# A nanobody against a helix-turn-helix domain

How does one binder accommodate exposed hydrocarbon with opposite charges right beside it? That is the problem at this site on a helix-turn-helix type 11 domain-containing protein from Chloroflexota, where phenylalanine, leucine and isoleucine lie near lysine, arginine and glutamate.

Target: MGRRPSQGRLDKYEEIIPEHPDTIRPSQIAQFLQVSRSTVQRDLPALEEQGTLLIEDNRGLLSLFRRRG

Starting nanobody: QVQLQESGGGLVQAGGSLRLSCAASGSTSGINIMGWYRQAPGKQRELVAAINNGGTTIYANSVKGRFTISRDNAANTVYLQMNSLKPEDTAVYYCNVWLPIGEDDFESYWGQGTQVTVSS

Here is the predicted structure of the unmutated complex.
Amino acid sequence: MGRRPSQGRLDKYEEIIPEHPDTIRPSQIAQFLQVSRSTVQRDLPALEEQGTLLIEDNRGLLSLFRRRG
Amino acid sequence: QVQLQESGGGLVQAGGSLRLSCAASGSTSGINIMGWYRQAPGKQRELVAAINNGGTTIYANSVKGRFTISRDNAANTVYLQMNSLKPEDTAVYYCNVWLPIGEDDFESYWGQGTQVTVSS
């Protein structure tokens, strides 16, 4: 239970992380959602498990690769 | 329950400006995040700008420098000032608010959307 974030928060990541080539910093996500940076880092695997294709560049910036509507 | 009333959309020529407003009413205590998303035909909805209760903002890269989000916490209202509009800004713009539920979850409320059309 403590390893998997709520579905509401997982859905919000997909809403605020921009599509490639636009990016967002994990620290910006944390500050914006008012959660810890470690919470954001723990949430990323759960996003990928549900099929979200995340890109992390060499500076640690995040983007979505493709979203199908 | 939260109800959202959007206004300010319309038709504008490229280079012009519009100001969107969204007033939240109902059980508005605890609104954490207010924001604007947009959806163009055939595309998924994307974040345009959002602002949390402490004033921290996020902008899509495509609108930085042209759009400004602000909020009036006393009125539970969020604004989007859109300057230097381009045809690619054409979309339905949706207001969104988040309320926390429990320790680690949120509930989203969405407006019905307001059309912004930018002609060349």
């Amino acid at each position: 239970m403590g390893r998997r974030p709520s579905q509401g928060r997982l859905d919000k990541y997909e809403e605020i992380i921009p599509e490639h080539p636009d990016t967002i910093r994990p620290s910006q996500i944390a500050q914006f959602l008012q959660v810890s940076r470690s919470t954001v880092q723990r949430d990323l695997p759960a996003l990928e498990e549900q099929g979200t294709l995340l890109i992390e560049d060499n500076r640690g910036l995040l983007s979505l690769f493709r979203r199908r509507g | 329950q939260v109800q959202l009333q959007e206004s300010g959309g319309g038709l504008v020529q490229a280079g012009g400006s519009l100001r969107l407003s969204c007033a939240a009413s109902g059980s508005t205590s605890g609104i954490n995040i207010m924001g604007w998303y947009r959806q163009a035909p055939g595309k998924q909805r994307e974040l345009v700008a959002a602002i949390n209760n402490g004033g921290t903002t996020i902008y899509a890269n495509s609108v930085k420098g042209r759009f400004t989000i602000s909020r009036d916490n006393a009125a539970n209202t969020v604004y989007l000032q859109m300057n230097s509009l381009k045809p690619e800004d054409t979309a339905v713009y949706y207001c969104n608010v988040w309320l926390p539920i429990g320790e680690d979850d949120f509930e989203s409320y969405w407006g019905q959307g307001t059309q912004v059309t930018v002609s060349s």

Numbering is sequential along each chain, with no antibody scheme. Every structure here, and every gain, loss or tie, is estimated by computation rather than measured. Each step applies its swaps to the running best.

## Around the target's Lys12 and Phe32

We begin in the binder's CDR1 loop, swapping isoleucine 33 to leucine, and the modelled interaction is essentially unchanged. Isoleucine rests against the target's Phe32 and Leu33; leucine keeps Phe32 and trades Leu33 for Lys12. The two hydrocarbon shapes seem interchangeable, and the starting design stays.

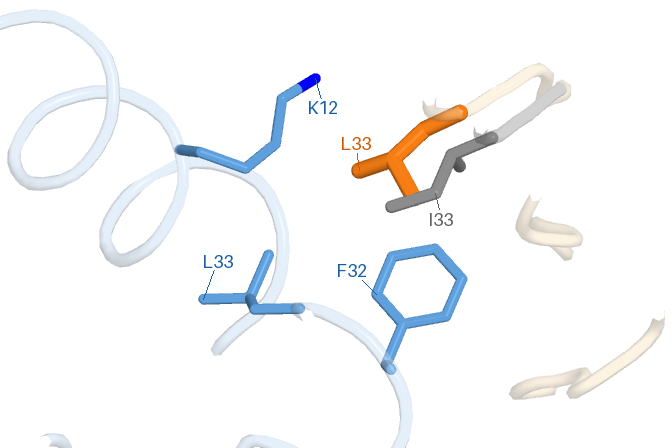
Isoleucine 33 to leucine near Lys12, Phe32 and Leu33, with the old side chain gray, the new one orange and target residues blue. The close-ups each come from a single predicted structure, whose polar contacts are dashed; the description keeps to bonds found in a majority of the models.

Next come alanine 50 to glycine in CDR2 and tryptophan 98 to aspartate in CDR3. The modelled interaction gets stronger, and both carry forward. Glycine gives up most of alanine's contact with Phe32. Where tryptophan lay against the target's Lys12 and Leu33, aspartate forms a salt bridge to Lys12. Pairing that charge plausibly helps, although we cannot divide the credit between the swaps.

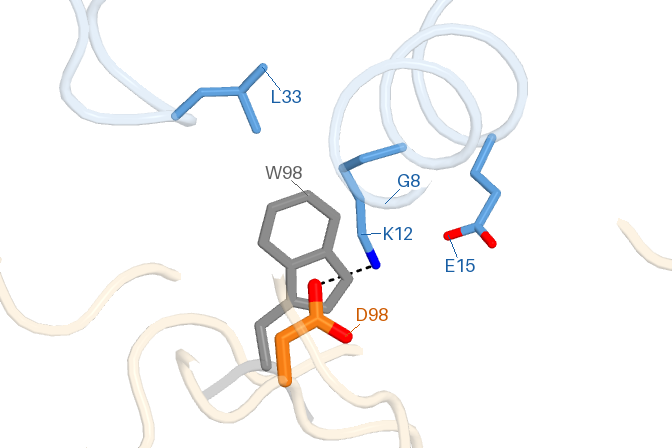
Tryptophan 98 to aspartate, with the target's Gly8, Lys12, Glu15 and Leu33.

Swapping isoleucine 33 to aspartate makes the modelled interaction stronger, so it joins the running best. Both side chains touch Phe32, and the differences appear in the binder's framework: Tyr37 moves its hydrogen bond from the target's Glu15 to Lys12, while Arg45 pairs with Glu15. Extra negative charge near Lys12 may favor this arrangement.

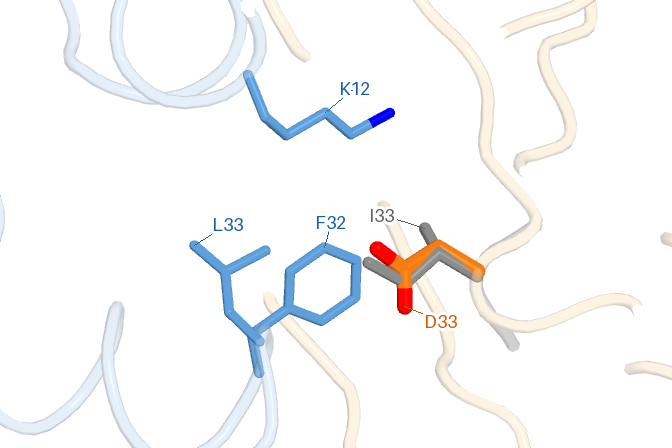
Isoleucine 33 to aspartate, beside the target's Lys12, Phe32 and Leu33.

In CDR2, isoleucine 58 to methionine gives a weaker modelled interaction. Methionine keeps isoleucine's contacts with the target's Ile24 and Phe32 and also reaches Ile16. The contacts don't explain the loss, though ordering a more flexible chain may carry a cost.

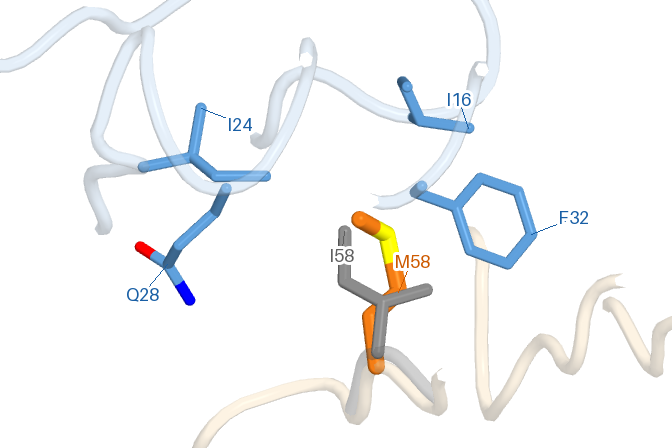
Isoleucine 58 to methionine among the target's Ile16, Ile24, Gln28 and Phe32.

With serine 108 to aspartate in CDR3, the modelled interaction gets much weaker. Serine only grazes Lys12, and the variant has no reliable predicted pose from which to read a cause. Evidently an acid near this lysine is not automatically welcome.

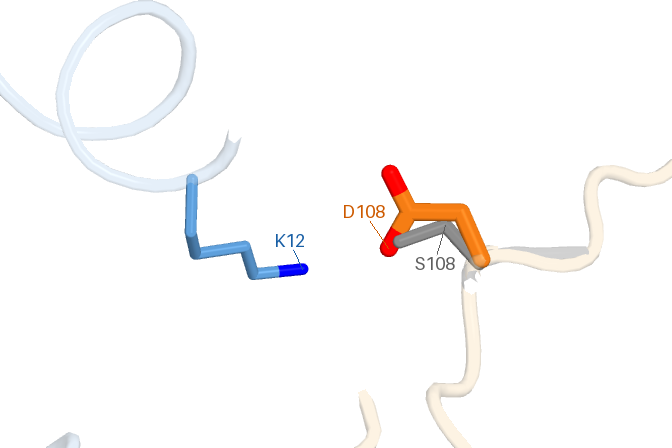
Serine 108 to aspartate near the target's Lys12, with the variant laid onto the earlier design's pose.

## CDR3 at the target's N-terminal end, and CDR2 near Phe32

This step combines aspartate 33 to glutamate with aspartate 104 to leucine in CDR3, and the modelled interaction weakens. The longer acid adds the target's Leu33 to its Phe32 contact. Position 104, previously just brushing the target's Ser6, now hydrogen-bonds to it through the backbone. Either swap could be responsible for the decline.

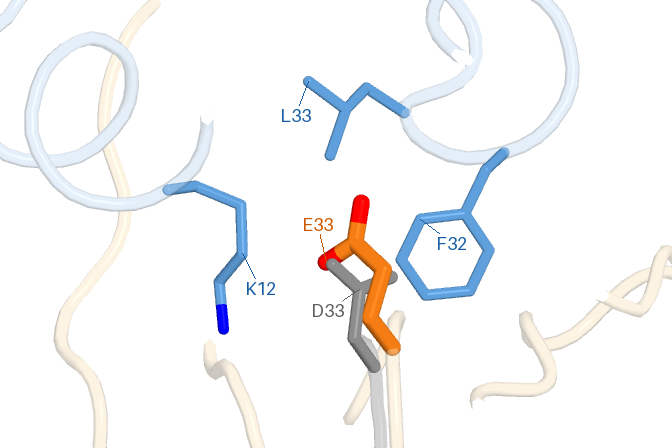
Aspartate 33 to glutamate, with the target's Lys12, Phe32 and Leu33.

Take phenylalanine 106 to alanine, also in CDR3, and the modelled interaction becomes far weaker. The ring lies across the target's Gly8, Arg9 and Lys12, whereas alanine scarcely reaches Gly8. The binder's Arg45 also loses its salt bridge. Lysine and arginine have hydrocarbon stems, and covering them probably matters.

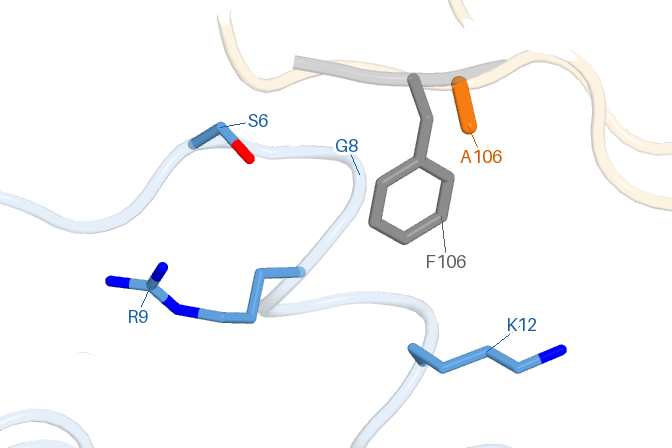
Phenylalanine 106 to alanine against the target's Ser6, Gly8, Arg9 and Lys12.

Threonine 56 to leucine in CDR2, together with asparagine 96 to glutamine in CDR3, leaves the modelled interaction much weaker. Position 56 still touches the target's Gln31, and 96 still hydrogen-bonds to Lys12, although the binder's Asn52 loses its packing against Gln34. The larger side chains may fit less comfortably, but neither can be singled out.

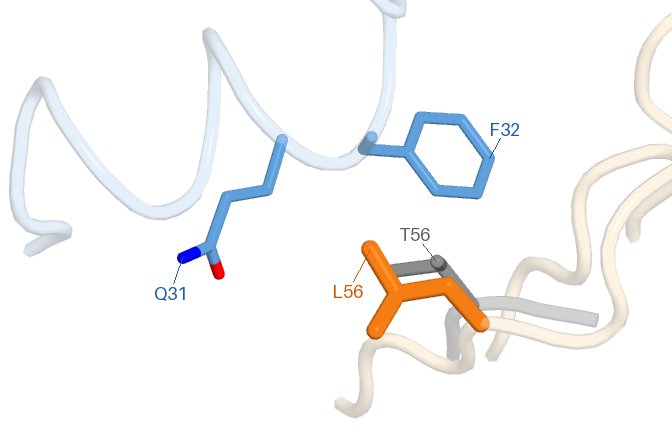
Threonine 56 to leucine beside the target's Gln31 and Phe32.

For glycine 50 to glutamate, the modelled interaction is far weaker. Glycine hardly meets Phe32, and with glutamate no dependable pose emerges. A long, charged side chain may be hard to accommodate beside that ring.

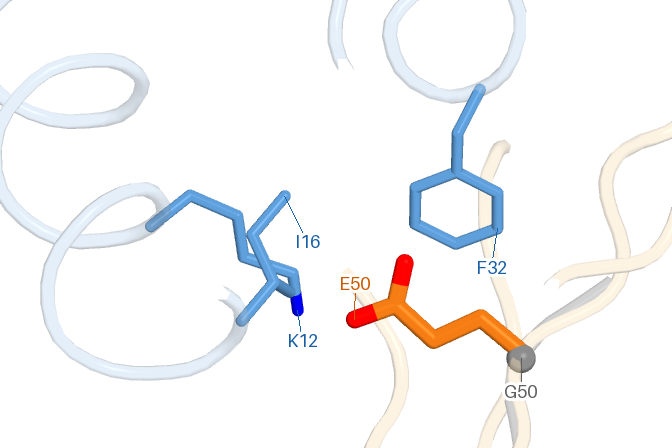
Glycine 50 to glutamate near the target's Lys12, Ile16 and Phe32, with the variant laid onto the earlier design's pose.

Pairing asparagine 96 to glutamate with phenylalanine 106 to valine weakens the modelled interaction sharply. Glutamate turns a hydrogen bond with Lys12 into a salt bridge, but it also approaches the like charge of the target's Glu15. Valine loses the ring's packing and only skims Gly8. Repulsion, lost coverage or both could be at work.

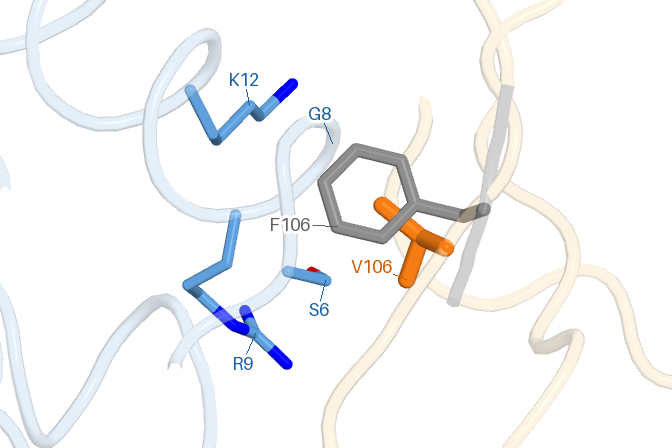
Phenylalanine 106 to valine, with the target's Ser6, Gly8, Arg9 and Lys12.

Aspartate 104 to threonine, on its own, makes the modelled interaction much weaker. A glancing contact with Ser6 becomes a backbone hydrogen bond, which does not explain a loss. Perhaps the missing charge does, since this end of the target is rich in arginine.

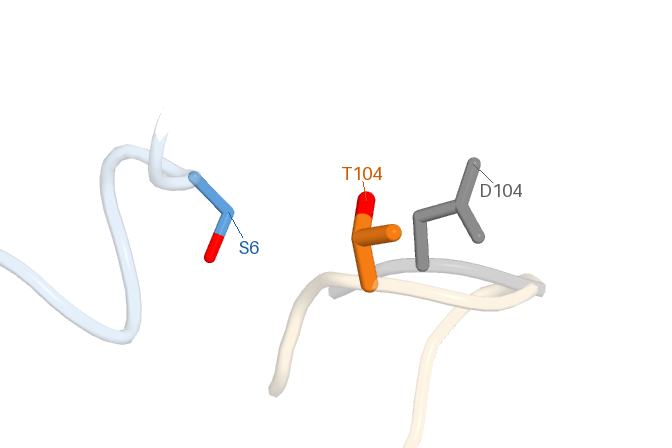
Aspartate 104 to threonine next to the target's Ser6.

Next door, aspartate 105 to serine yields a far weaker modelled interaction. Aspartate nestles against Ser6 and hydrogen-bonds to both it and the backbone of Gly8, while serine retains only a faint touch on Ser6. A carboxylate suits the exposed backbone NH groups at the start of a helix, which is probably its role here.

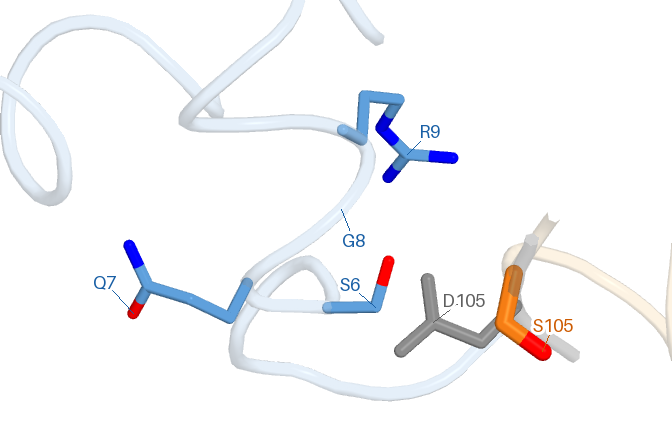
Aspartate 105 to serine, with the target's Ser6, Gln7, Gly8 and Arg9.

Back in CDR2, the modelled interaction gets weaker with threonine 56 to histidine. Both residues lean on Gln31, so the contacts offer no clear reason. As with leucine, the added bulk finds no new partner.

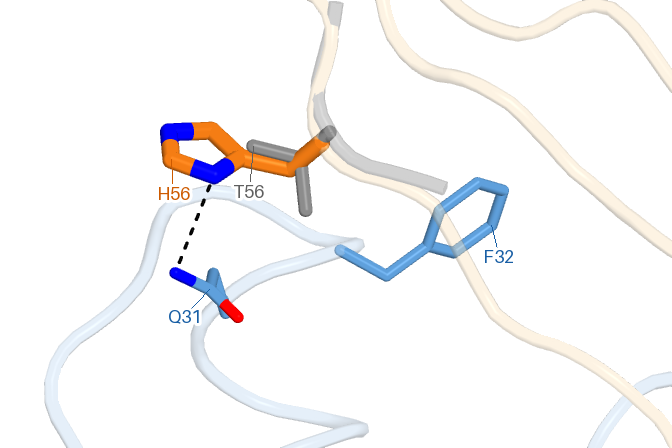
Threonine 56 to histidine near the target's Gln31 and Phe32.

When we swap aspartate 104 to histidine, the modelled interaction gets much weaker. Histidine reaches the target's Arg3 and gains the backbone hydrogen bond to Ser6, while the binder's Arg45 separates from Glu15. Like leucine and threonine, it removes a negative charge, which may outweigh the new contacts.

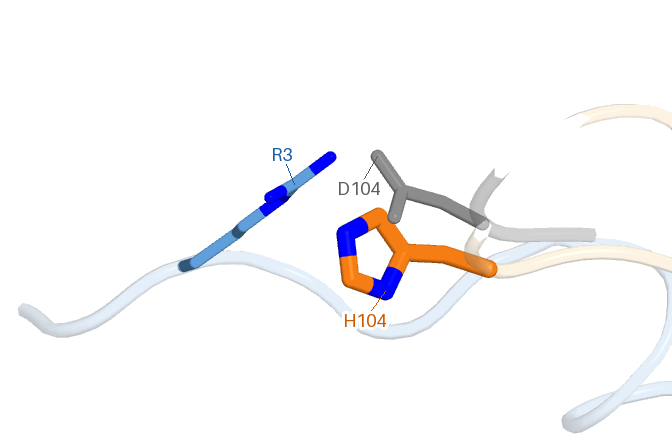
Aspartate 104 to histidine beside the target's Arg3.

Glycine 50 to methionine produces a far weaker modelled interaction. Methionine pushes into space glycine left open, contacting Lys12, Ile16 and Phe32. The binder's Tyr37 loses its hydrogen bond to Lys12, and Arg45 its salt bridge. Together with the glutamate result, this suggests that a long side chain here crowds its neighbors.

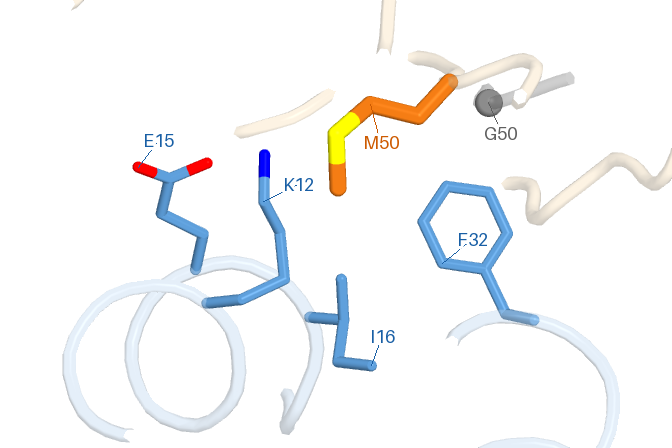
Glycine 50 to methionine among the target's Lys12, Glu15, Ile16 and Phe32.

With phenylalanine 106 to leucine, the modelled interaction gets stronger, and we have a new running best. Leucine covers Gly8, Arg9 and Lys12 as the ring did, a reach that alanine and valine lacked. Its smaller shape may let the surfaces settle: the binder's Tyr37 now meets Ile16, and the backbone of Asp104 bonds to Arg9. The binder's Asp33 also pairs with Lys12, though that happens in some weaker variants too.

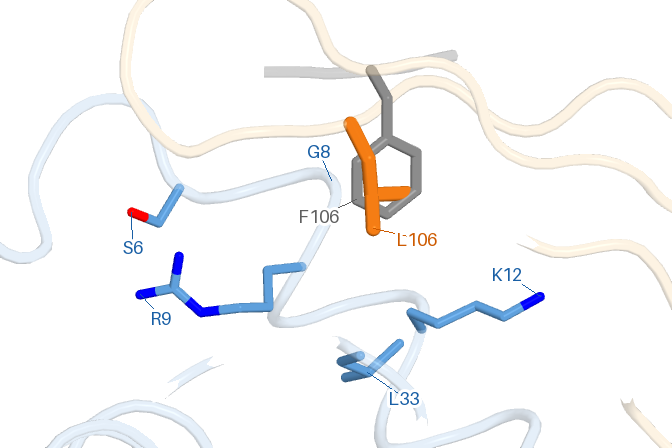
Phenylalanine 106 to leucine, with the target's Ser6, Gly8, Arg9, Lys12 and Leu33.

Combining aspartate 104 to alanine with aspartate 105 to serine leaves the modelled interaction much weaker. Position 104 loses its backbone bond to Arg9 and merely brushes Ser6, Gln7 and Gly8. Position 105, formerly against Ser6 and bonded to the backbone of Gly8 and Arg9, keeps no lasting contact. The serine swap was already costly alone, so alanine's share is uncertain.

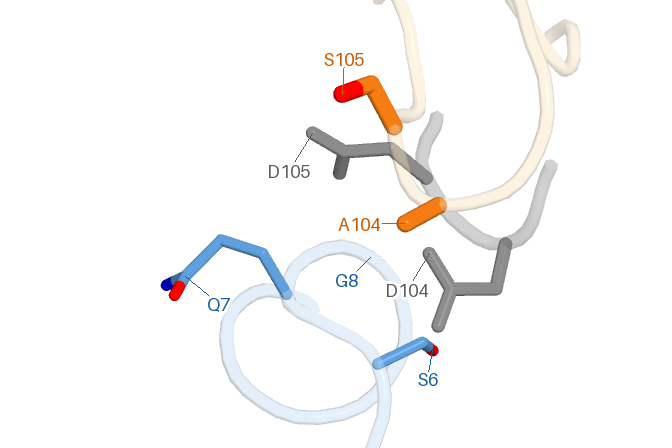
Aspartate 104 to alanine and aspartate 105 to serine near the target's Ser6, Gln7 and Gly8, with the old binder laid onto the new pose.

## The whole interface

The best design overall carries Asp33, Gly50, Asp98 and Leu106. Its modelled interaction is far stronger than the starting design's, and the interface is predicted with moderate confidence.

Its sequence is: QVQLQESGGGLVQAGGSLRLSCAASGSTSGINDMGWYRQAPGKQRELVAGINNGGTTIYANSVKGRFTISRDNAANTVYLQMNSLKPEDTAVYYCNVDLPIGEDDLESYWGQGTQVTVSS

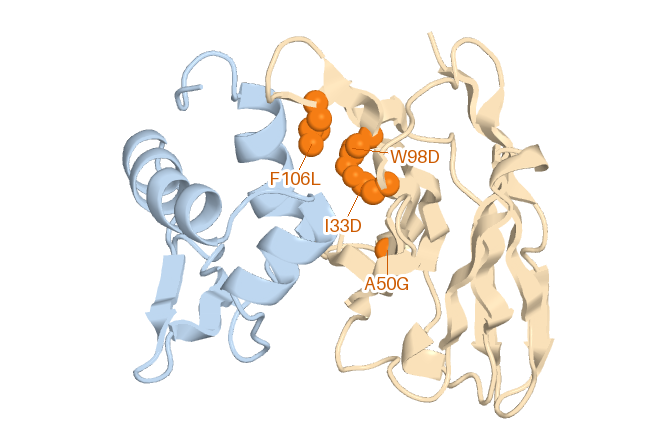
The whole final complex, target pale blue and binder pale orange, with side chains that differ from the start as orange spheres.

So what does this target want? The predictions favor surrounding its Lys12 with short acids at binder positions 33 and 98 and neutral hydrogen-bond partners at Tyr37 and Asn96, while the binder's Arg45 answers Glu15. At the start of the target's helix, they favor aspartates at binder positions 104 and 105, and a hydrophobic side chain at 106 long enough to span Gly8, Arg9 and Lys12, with leucine the best tried. Around the target's Phe32 and Gln31, they favor keeping the binder's Ile58, a compact Thr56 and a tiny residue at 50, with Asn52 and Asn53 supplying hydrogen bonds nearby.

They argue against long side chains at 50, bulk at 56, short ones at 106, an acid at 108 and neutralizing either 104 or 105. Throughout, the predictions favor well-placed charge and a fitting size over simply touching more of the target.